# Tuning a minibinder against VapC

The target is the tRNA(fMet)-specific endonuclease VapC from Methanobrevibacter.

Target sequence: MIFLETSFIINFHVLKIQNHERSKEIWEDIEDKEMAISEMVIYETLTVLRKLNQNNKKLKEVHDFLVNSQNIKVFEDVIYYEKALKETFINPVGFFDNLSHVVMLANSIKEIASFDKDFDIFEDIKRIY

Starting minibinder: QPPGSYTAEELLALAAEGRLTAEAVERLPVDSITGLKLAYKAIVLNLLVSEDPDEEEFDRMIEIFDRLFEEYLERAAQ

All structures and binding outcomes here are computed predictions, and none has been measured in an experiment.

## Helix 3 and the loop that follows it

The first mutant, P53→D, ranks about equally with the starting design for predicted binding. In the binder's loop, P53 rests against target N56. The aspartate keeps that contact and adds a salt bridge to target R50, perhaps gaining too little to outweigh the cost of drawing both charges out of water. The starting design remains the reference, the design on which each mutant is built until one improves on it.

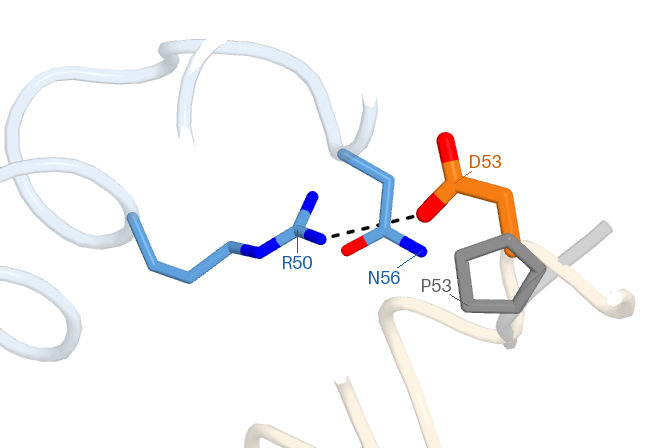
P53→D beside target R50 and N56, with the old side chain in gray, the new one in orange and target residues in blue. Throughout, dashed lines are the polar contacts of just the one model drawn; a bond that most other predictions lack is treated as absent in the text.

In the computational screen, L47→Q + L48→W + D59→W is predicted to weaken binding. On binder helix 3, Q47 gives up the leucine's contact with target L59, while W48 still lies against target L46, K60 and H63 but loses a backbone hydrogen bond to K60. On helix 4, W59 touches target R50 and K51 but cannot replace the aspartate's salt bridge to R50. Any of these losses could contribute.

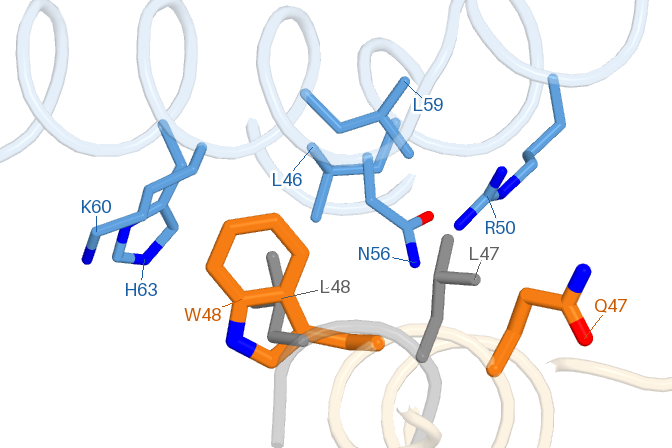
L48→W and L47→Q among target L46, R50, L59, K60 and H63.

Put simply, I33→H + L47→Y is expected to make the binder stick far less tightly. In the reference, binder I33 meets target Y81 and F95, and binder L47 meets target L59. The mutant cannot be placed reliably on the target, so there are no new contacts to explain the result.

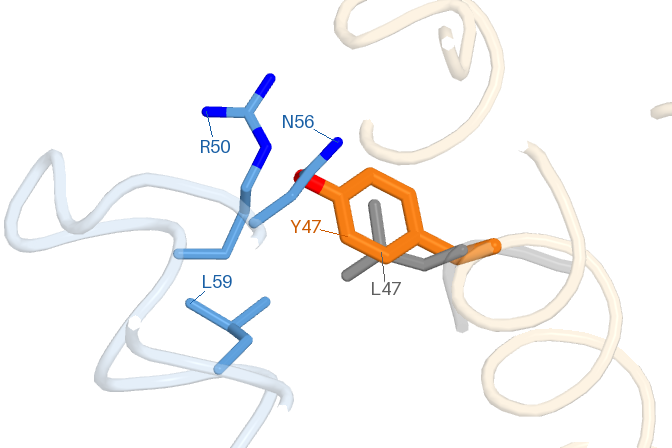
L47→Y with target R50, N56 and L59.

As far as predicted binding goes, L48→G is severely detrimental. Glycine retains the backbone hydrogen bond to target K60, but the leucine's packing against target L46, K60 and H63 disappears. The binder shifts, and its Y40 loses a hydrogen bond to target T47. A side chain at position 48 probably helps seat helix 3, and glycine's flexibility may also loosen the helix.

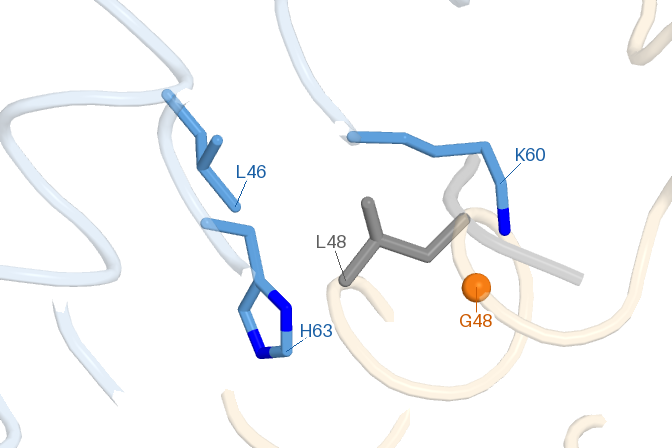
L48→G facing target L46, K60 and H63.

Benchmarked against the reference, K37→A ranks far higher for predicted binding. On binder helix 3, the lysine forms a salt bridge with target E39 and presses against target M40, Y43 and Y81. Alanine touches only Y81, yet binder I33 now reaches target E82 and L85 as well. A plausible reading is that the long, charged side chain costs more to accommodate than its salt bridge repays, whereas a methyl group lets the helix settle. This mutant becomes the reference.

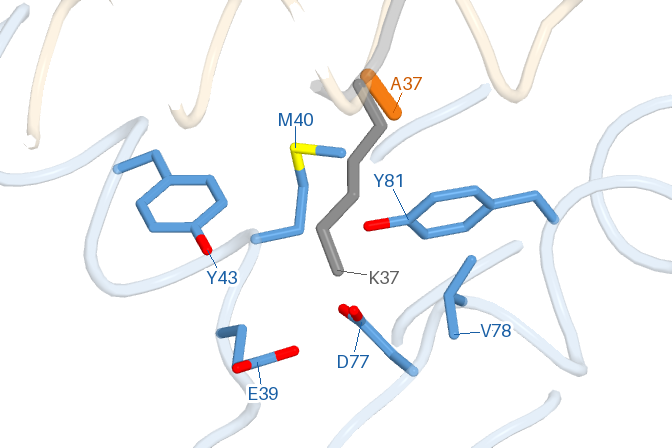
K37→A among target E39, M40, Y43 and Y81.

## The contact faces of helices 3 and 4

The screen predicts that L47→S + F58→D + F69→I greatly weakens binding. Binder S47 trades packing against target L59 for a hydrogen bond to target R50. On helix 4, F58 had lain against target R50 and F69 against target F95 and F96, and neither replacement holds a lasting contact. Stripping nonpolar surface from several sites at once is the likely cause.

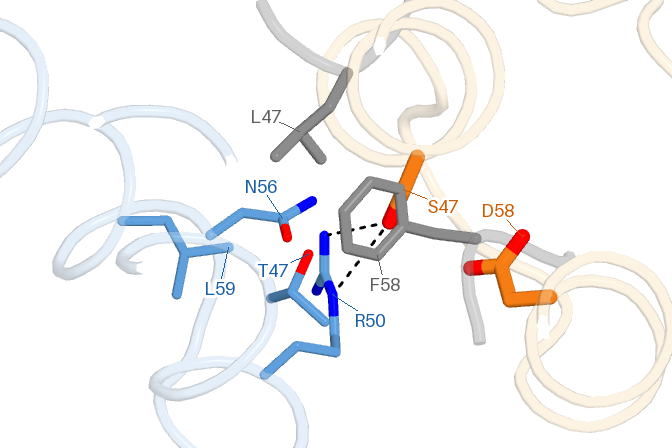
L47→S and F58→D near target T47, R50, N56 and L59.

In plain terms, I33→Y + E55→F + F69→I makes the modelled binder hold less tightly. Binder Y33 keeps target L85 and F95 but loses Y81 and E82, and binder F55 touches target R50 without the glutamate's salt bridge. I69 again falls away from the target's phenylalanines, while binder A76 and A77 leave target F89. Both mutants containing F69→I fare poorly, though neither isolates it.

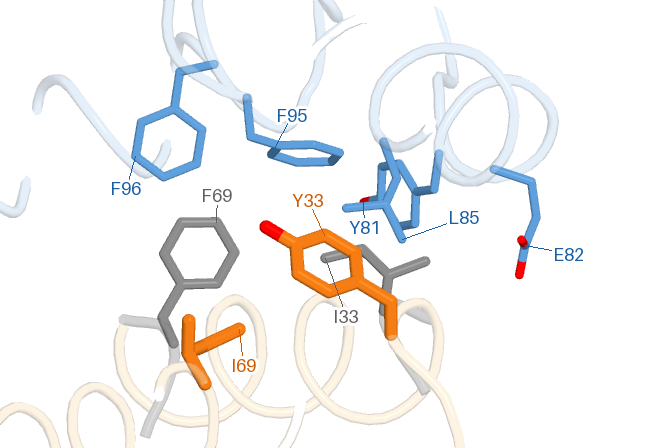
I33→Y and F69→I with target Y81, E82, L85, F95 and F96.

For predicted binding, L47→Y + S50→Q + E55→P is beneficial. Binder Y47 keeps the contact with target L59 and also packs against and hydrogen-bonds to target N56, a mixed surface suited to a ring with a polar tip. Binder Q50 preserves the backbone hydrogen bond to target K60, and P55 rests on target R50 without a salt bridge. The loop gains contacts with K60 through binder E51 and P53.

All three mutations enter the reference and share the credit. Since L47→Y is acceptable here, its earlier poor showing may reflect its partner I33→H, or the absence of these accompanying changes.

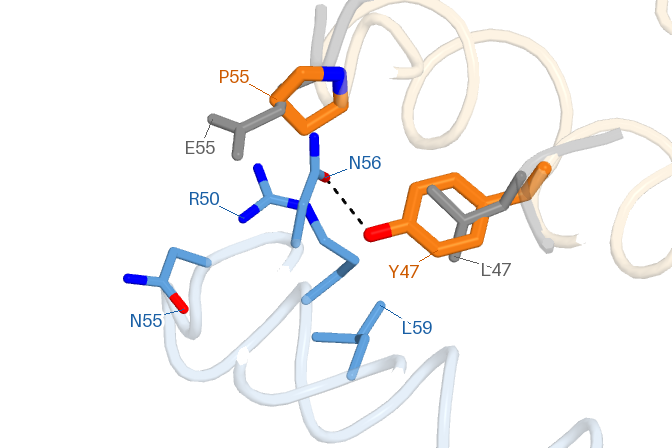
L47→Y and E55→P near target R50, N55, N56 and L59.

Compared with this new reference, I33→N + T34→M ranks lower for computed binding. Near the start of binder helix 3, M34 packs against target Y81, which the threonine only grazed. N33, however, loses target Y81 and E82 while keeping L85 and F95. A polar amide is probably a poor substitute for isoleucine on this largely hydrophobic patch, although the methionine may also play a part.

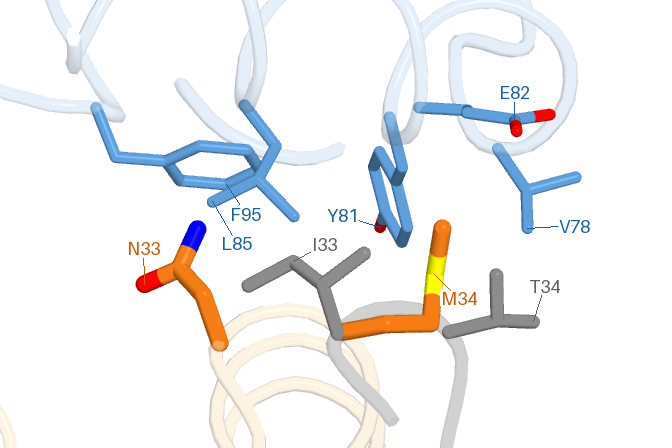
I33→N and T34→M beside target V78, Y81, E82, L85 and F95.

In the screen, E56→A is predicted to leave binding essentially unchanged. Neither glutamate nor alanine at this helix 4 position keeps in touch with the target. A hydrogen bond appears between binder D52 and target N56 without evident benefit, and the reference retains E56.

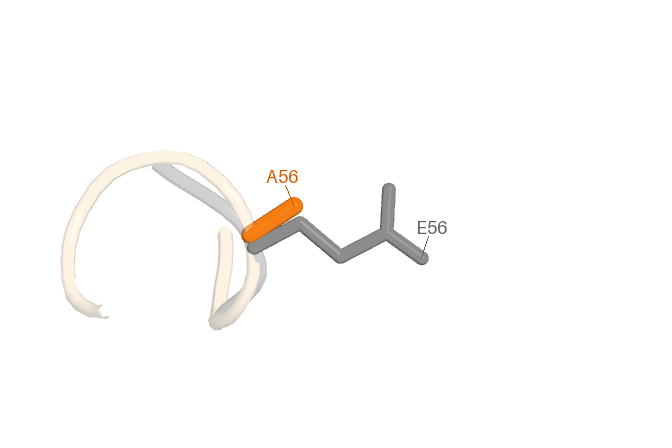
E56→A, with no target residue close enough to be drawn.

Simply stated, L48→Y + P55→D is expected to leave the binder sticking much as before. Binder Y48 preserves the packing against target L46 and H63 and adds a hydrogen bond to the histidine, while D55 forms a salt bridge with target R50. Meanwhile, binder Y47 lets go of target N56. The gains and losses may cancel, and neither mutation is kept.

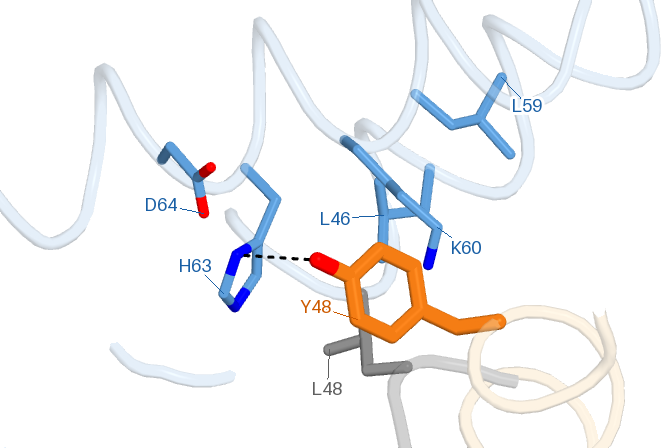
L48→Y among target L46, L59, K60, H63 and D64.

Where predicted binding is concerned, F69→W is neutral. On binder helix 4, tryptophan meets target F95 and F96 just as phenylalanine does. Either aromatic side chain seems to serve, and the larger one finds no additional partner, so F69 stays.

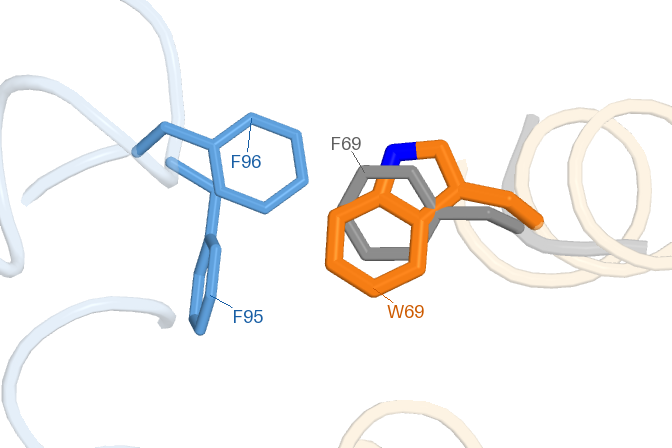
F69→W against target F95 and F96.

## The connecting loop and its flanking helices

Set against the reference, E51→K ranks about equally for modelled binding. This binder loop residue hydrogen-bonds to target K60 through its backbone both before and after the mutation. That probably explains why reversing the side chain's charge matters so little, even near a lysine. The reference is unchanged.

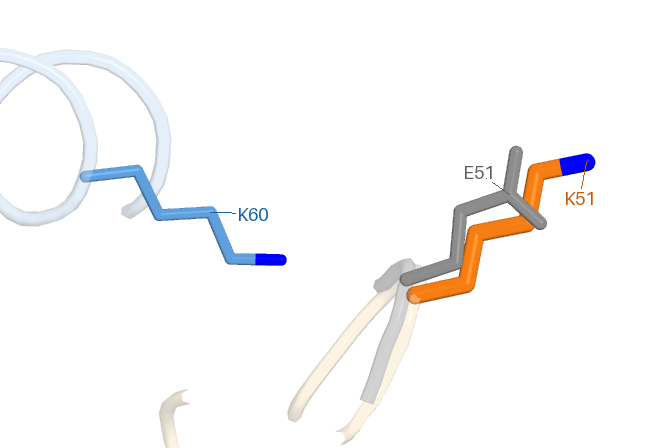
E51→K beside target K60.

Computation predicts that T34→H + P53→T + D59→E weakens binding sharply. Binder H34 gains packing against target Y81 and E82, as neighboring I33 loses its contact with E82. In the loop, T53 hydrogen-bonds to target N56 but lacks the proline's packing against N56 and K60, and binder E51 loses its bond to K60. Binder E59 keeps the salt bridge to target R50. A disturbed loop or crowding at position 34 could be responsible, but the effects cannot be separated.

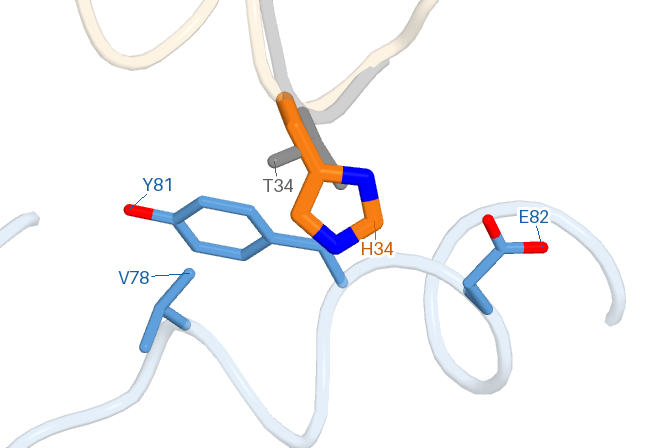
T34→H facing target V78, Y81 and E82.

Put simply, Y40→L + Y47→V + L48→Q leaves the modelled binder sticking about as tightly as before. In the middle of binder helix 3, L40 keeps target Y43 and F96 but loses target M40 and the tyrosine's hydrogen bonds. V47 has no lasting partner, and Q48 packs against and hydrogen-bonds to target H63. New packing by binder V44, F58 and I62, against target L46, L59 and T47 respectively, may compensate. These mutations are not carried forward.

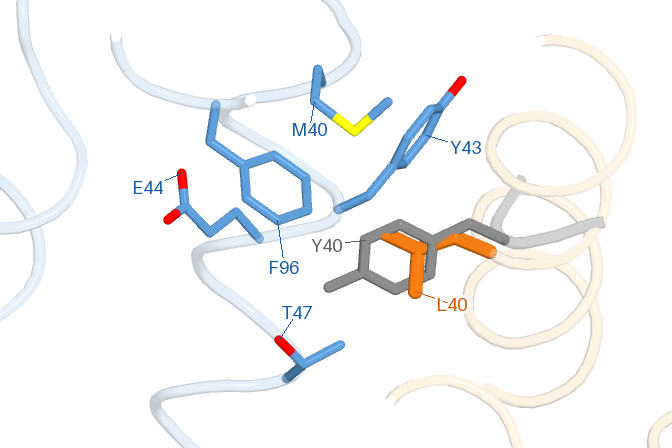
Y40→L among target M40, Y43, E44, T47 and F96.

As far as predicted binding goes, Y47→A is detrimental. Alanine makes a backbone hydrogen bond to target N56 but cannot cover N56 and L59 as the ring does, and binder Q50 and E51 lose their bonds to target K60. The tyrosine therefore appears useful in this setting. Valine's tolerance in the preceding mutant may depend on its greater bulk or on the mutations accompanying it.

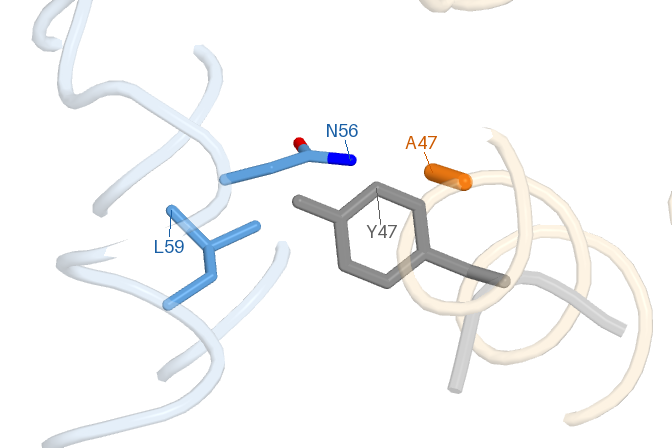
Y47→A beside target N56 and L59.

## The target's basic pair and hydrophobic patches

Benchmarked against the reference, P29→D + D66→E ranks higher for predicted binding. Binder position 29 lies in a loop and makes no persistent target contact with either side chain. On helix 4, E66 keeps the aspartate's salt bridge to target K51, and binder F58 gains packing against target L46. Glutamate's longer reach and greater preference for helices may help, but the contacts do not settle which mutation matters. Both join the reference.

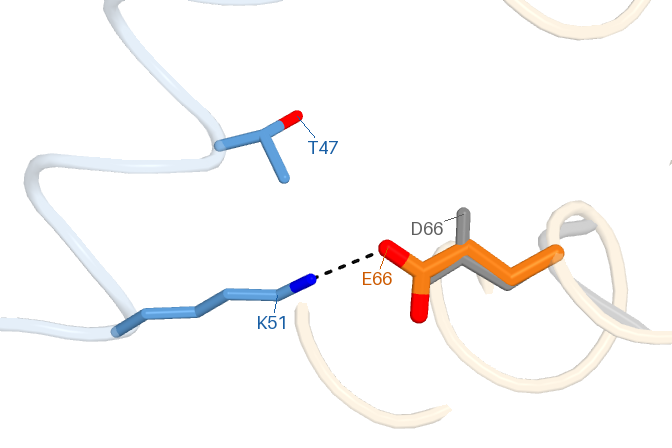
D66→E near target T47 and K51.

In the screen, I33→A + K41→M + Y47→G is predicted to weaken binding greatly. Binder A33 retains target Y81 and L85 but loses E82 and F95, while M41 touches target Y43 as the lysine did. G47 offers only a backbone hydrogen bond to target N56. The binder moves, and its L48 separates from target L46 and H63. Trimming side chains toward both ends of helix 3 probably unseats it, and the mutant is discarded.

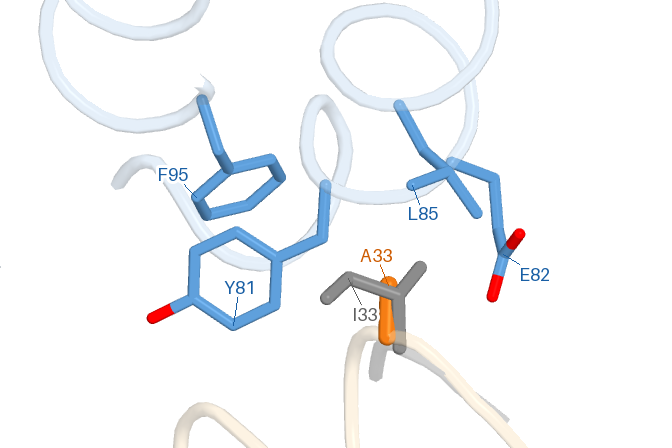
I33→A facing target Y81, E82, L85 and F95.

In plain terms, P55→K + D59→Y is expected to make the binder stick far less tightly. Both helix 4 positions face target R50. K55 brings a positive charge close to the arginine, while Y59 packs against it and hydrogen-bonds to its backbone but gives up the salt bridge. The binder loop also loses backbone bonds to target N56 and K60. Replacing attraction with repulsion is a likely explanation, and the reference stands.

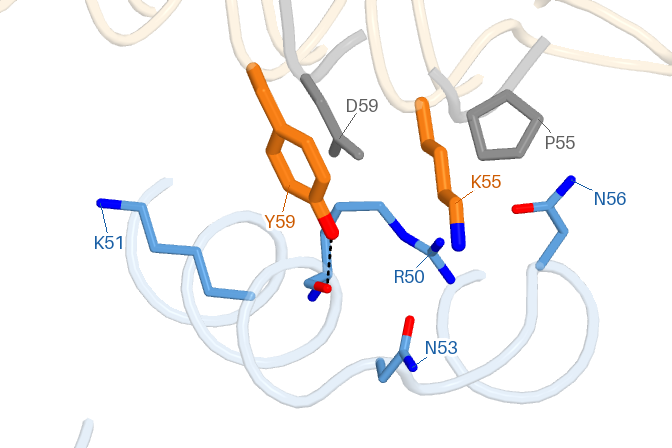
D59→Y and P55→K near target R50, K51, N53 and N56.

## The interface as a whole

The best design carries P29→D + K37→A + L47→Y + S50→Q + E55→P + D66→E. It ranks far above the starting design for predicted binding, and its interface is modelled with confidence.

Final minibinder: QPPGSYTAEELLALAAEGRLTAEAVERLDVDSITGLALAYKAIVLNYLVQEDPDPEEFDRMIEIFERLFEEYLERAAQ

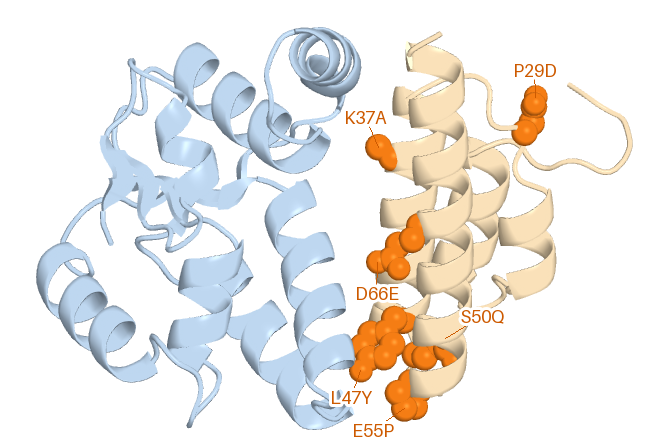
The final complex, with the target in pale blue, the binder in pale orange and side chains that differ from the start as orange spheres.

Against VapC, the predictions favor a largely nonpolar face on binder helix 3, with a small side chain at position 37. Alanine there, in place of lysine, gives the only improvement traceable to a single mutation. Around it, they favor isoleucine at 33 against target Y81, L85 and F95, tyrosine at 47 against target N56 and L59, and a side chain at 48 long enough to reach target H63. Leucine serves at 48, with tyrosine and glutamine tolerated in combinations. Binder Y40 covers target M40, Y43 and F96, although its hydrogen bonds appear dispensable in at least one setting.

In the loop and helix 4, the predictions favor backbone hydrogen bonds to target N56 and K60, with prolines at binder positions 53 and 55. Aromatic residues at 58 and 69 supply packing, and acidic residues at 59 and 66 pair with target R50 and K51. Binder positions 51 and 56 tolerate a change of charge.

The changes to avoid are glycine at 48 and alanine at 47 and, on the less direct evidence of combined mutations, polar or very small residues at 33, loss of the helix 4 aromatics, and positive charge beside target R50. An extra salt bridge does not by itself promise tighter predicted binding, which appears to depend more on how well the helices fit the target's surface.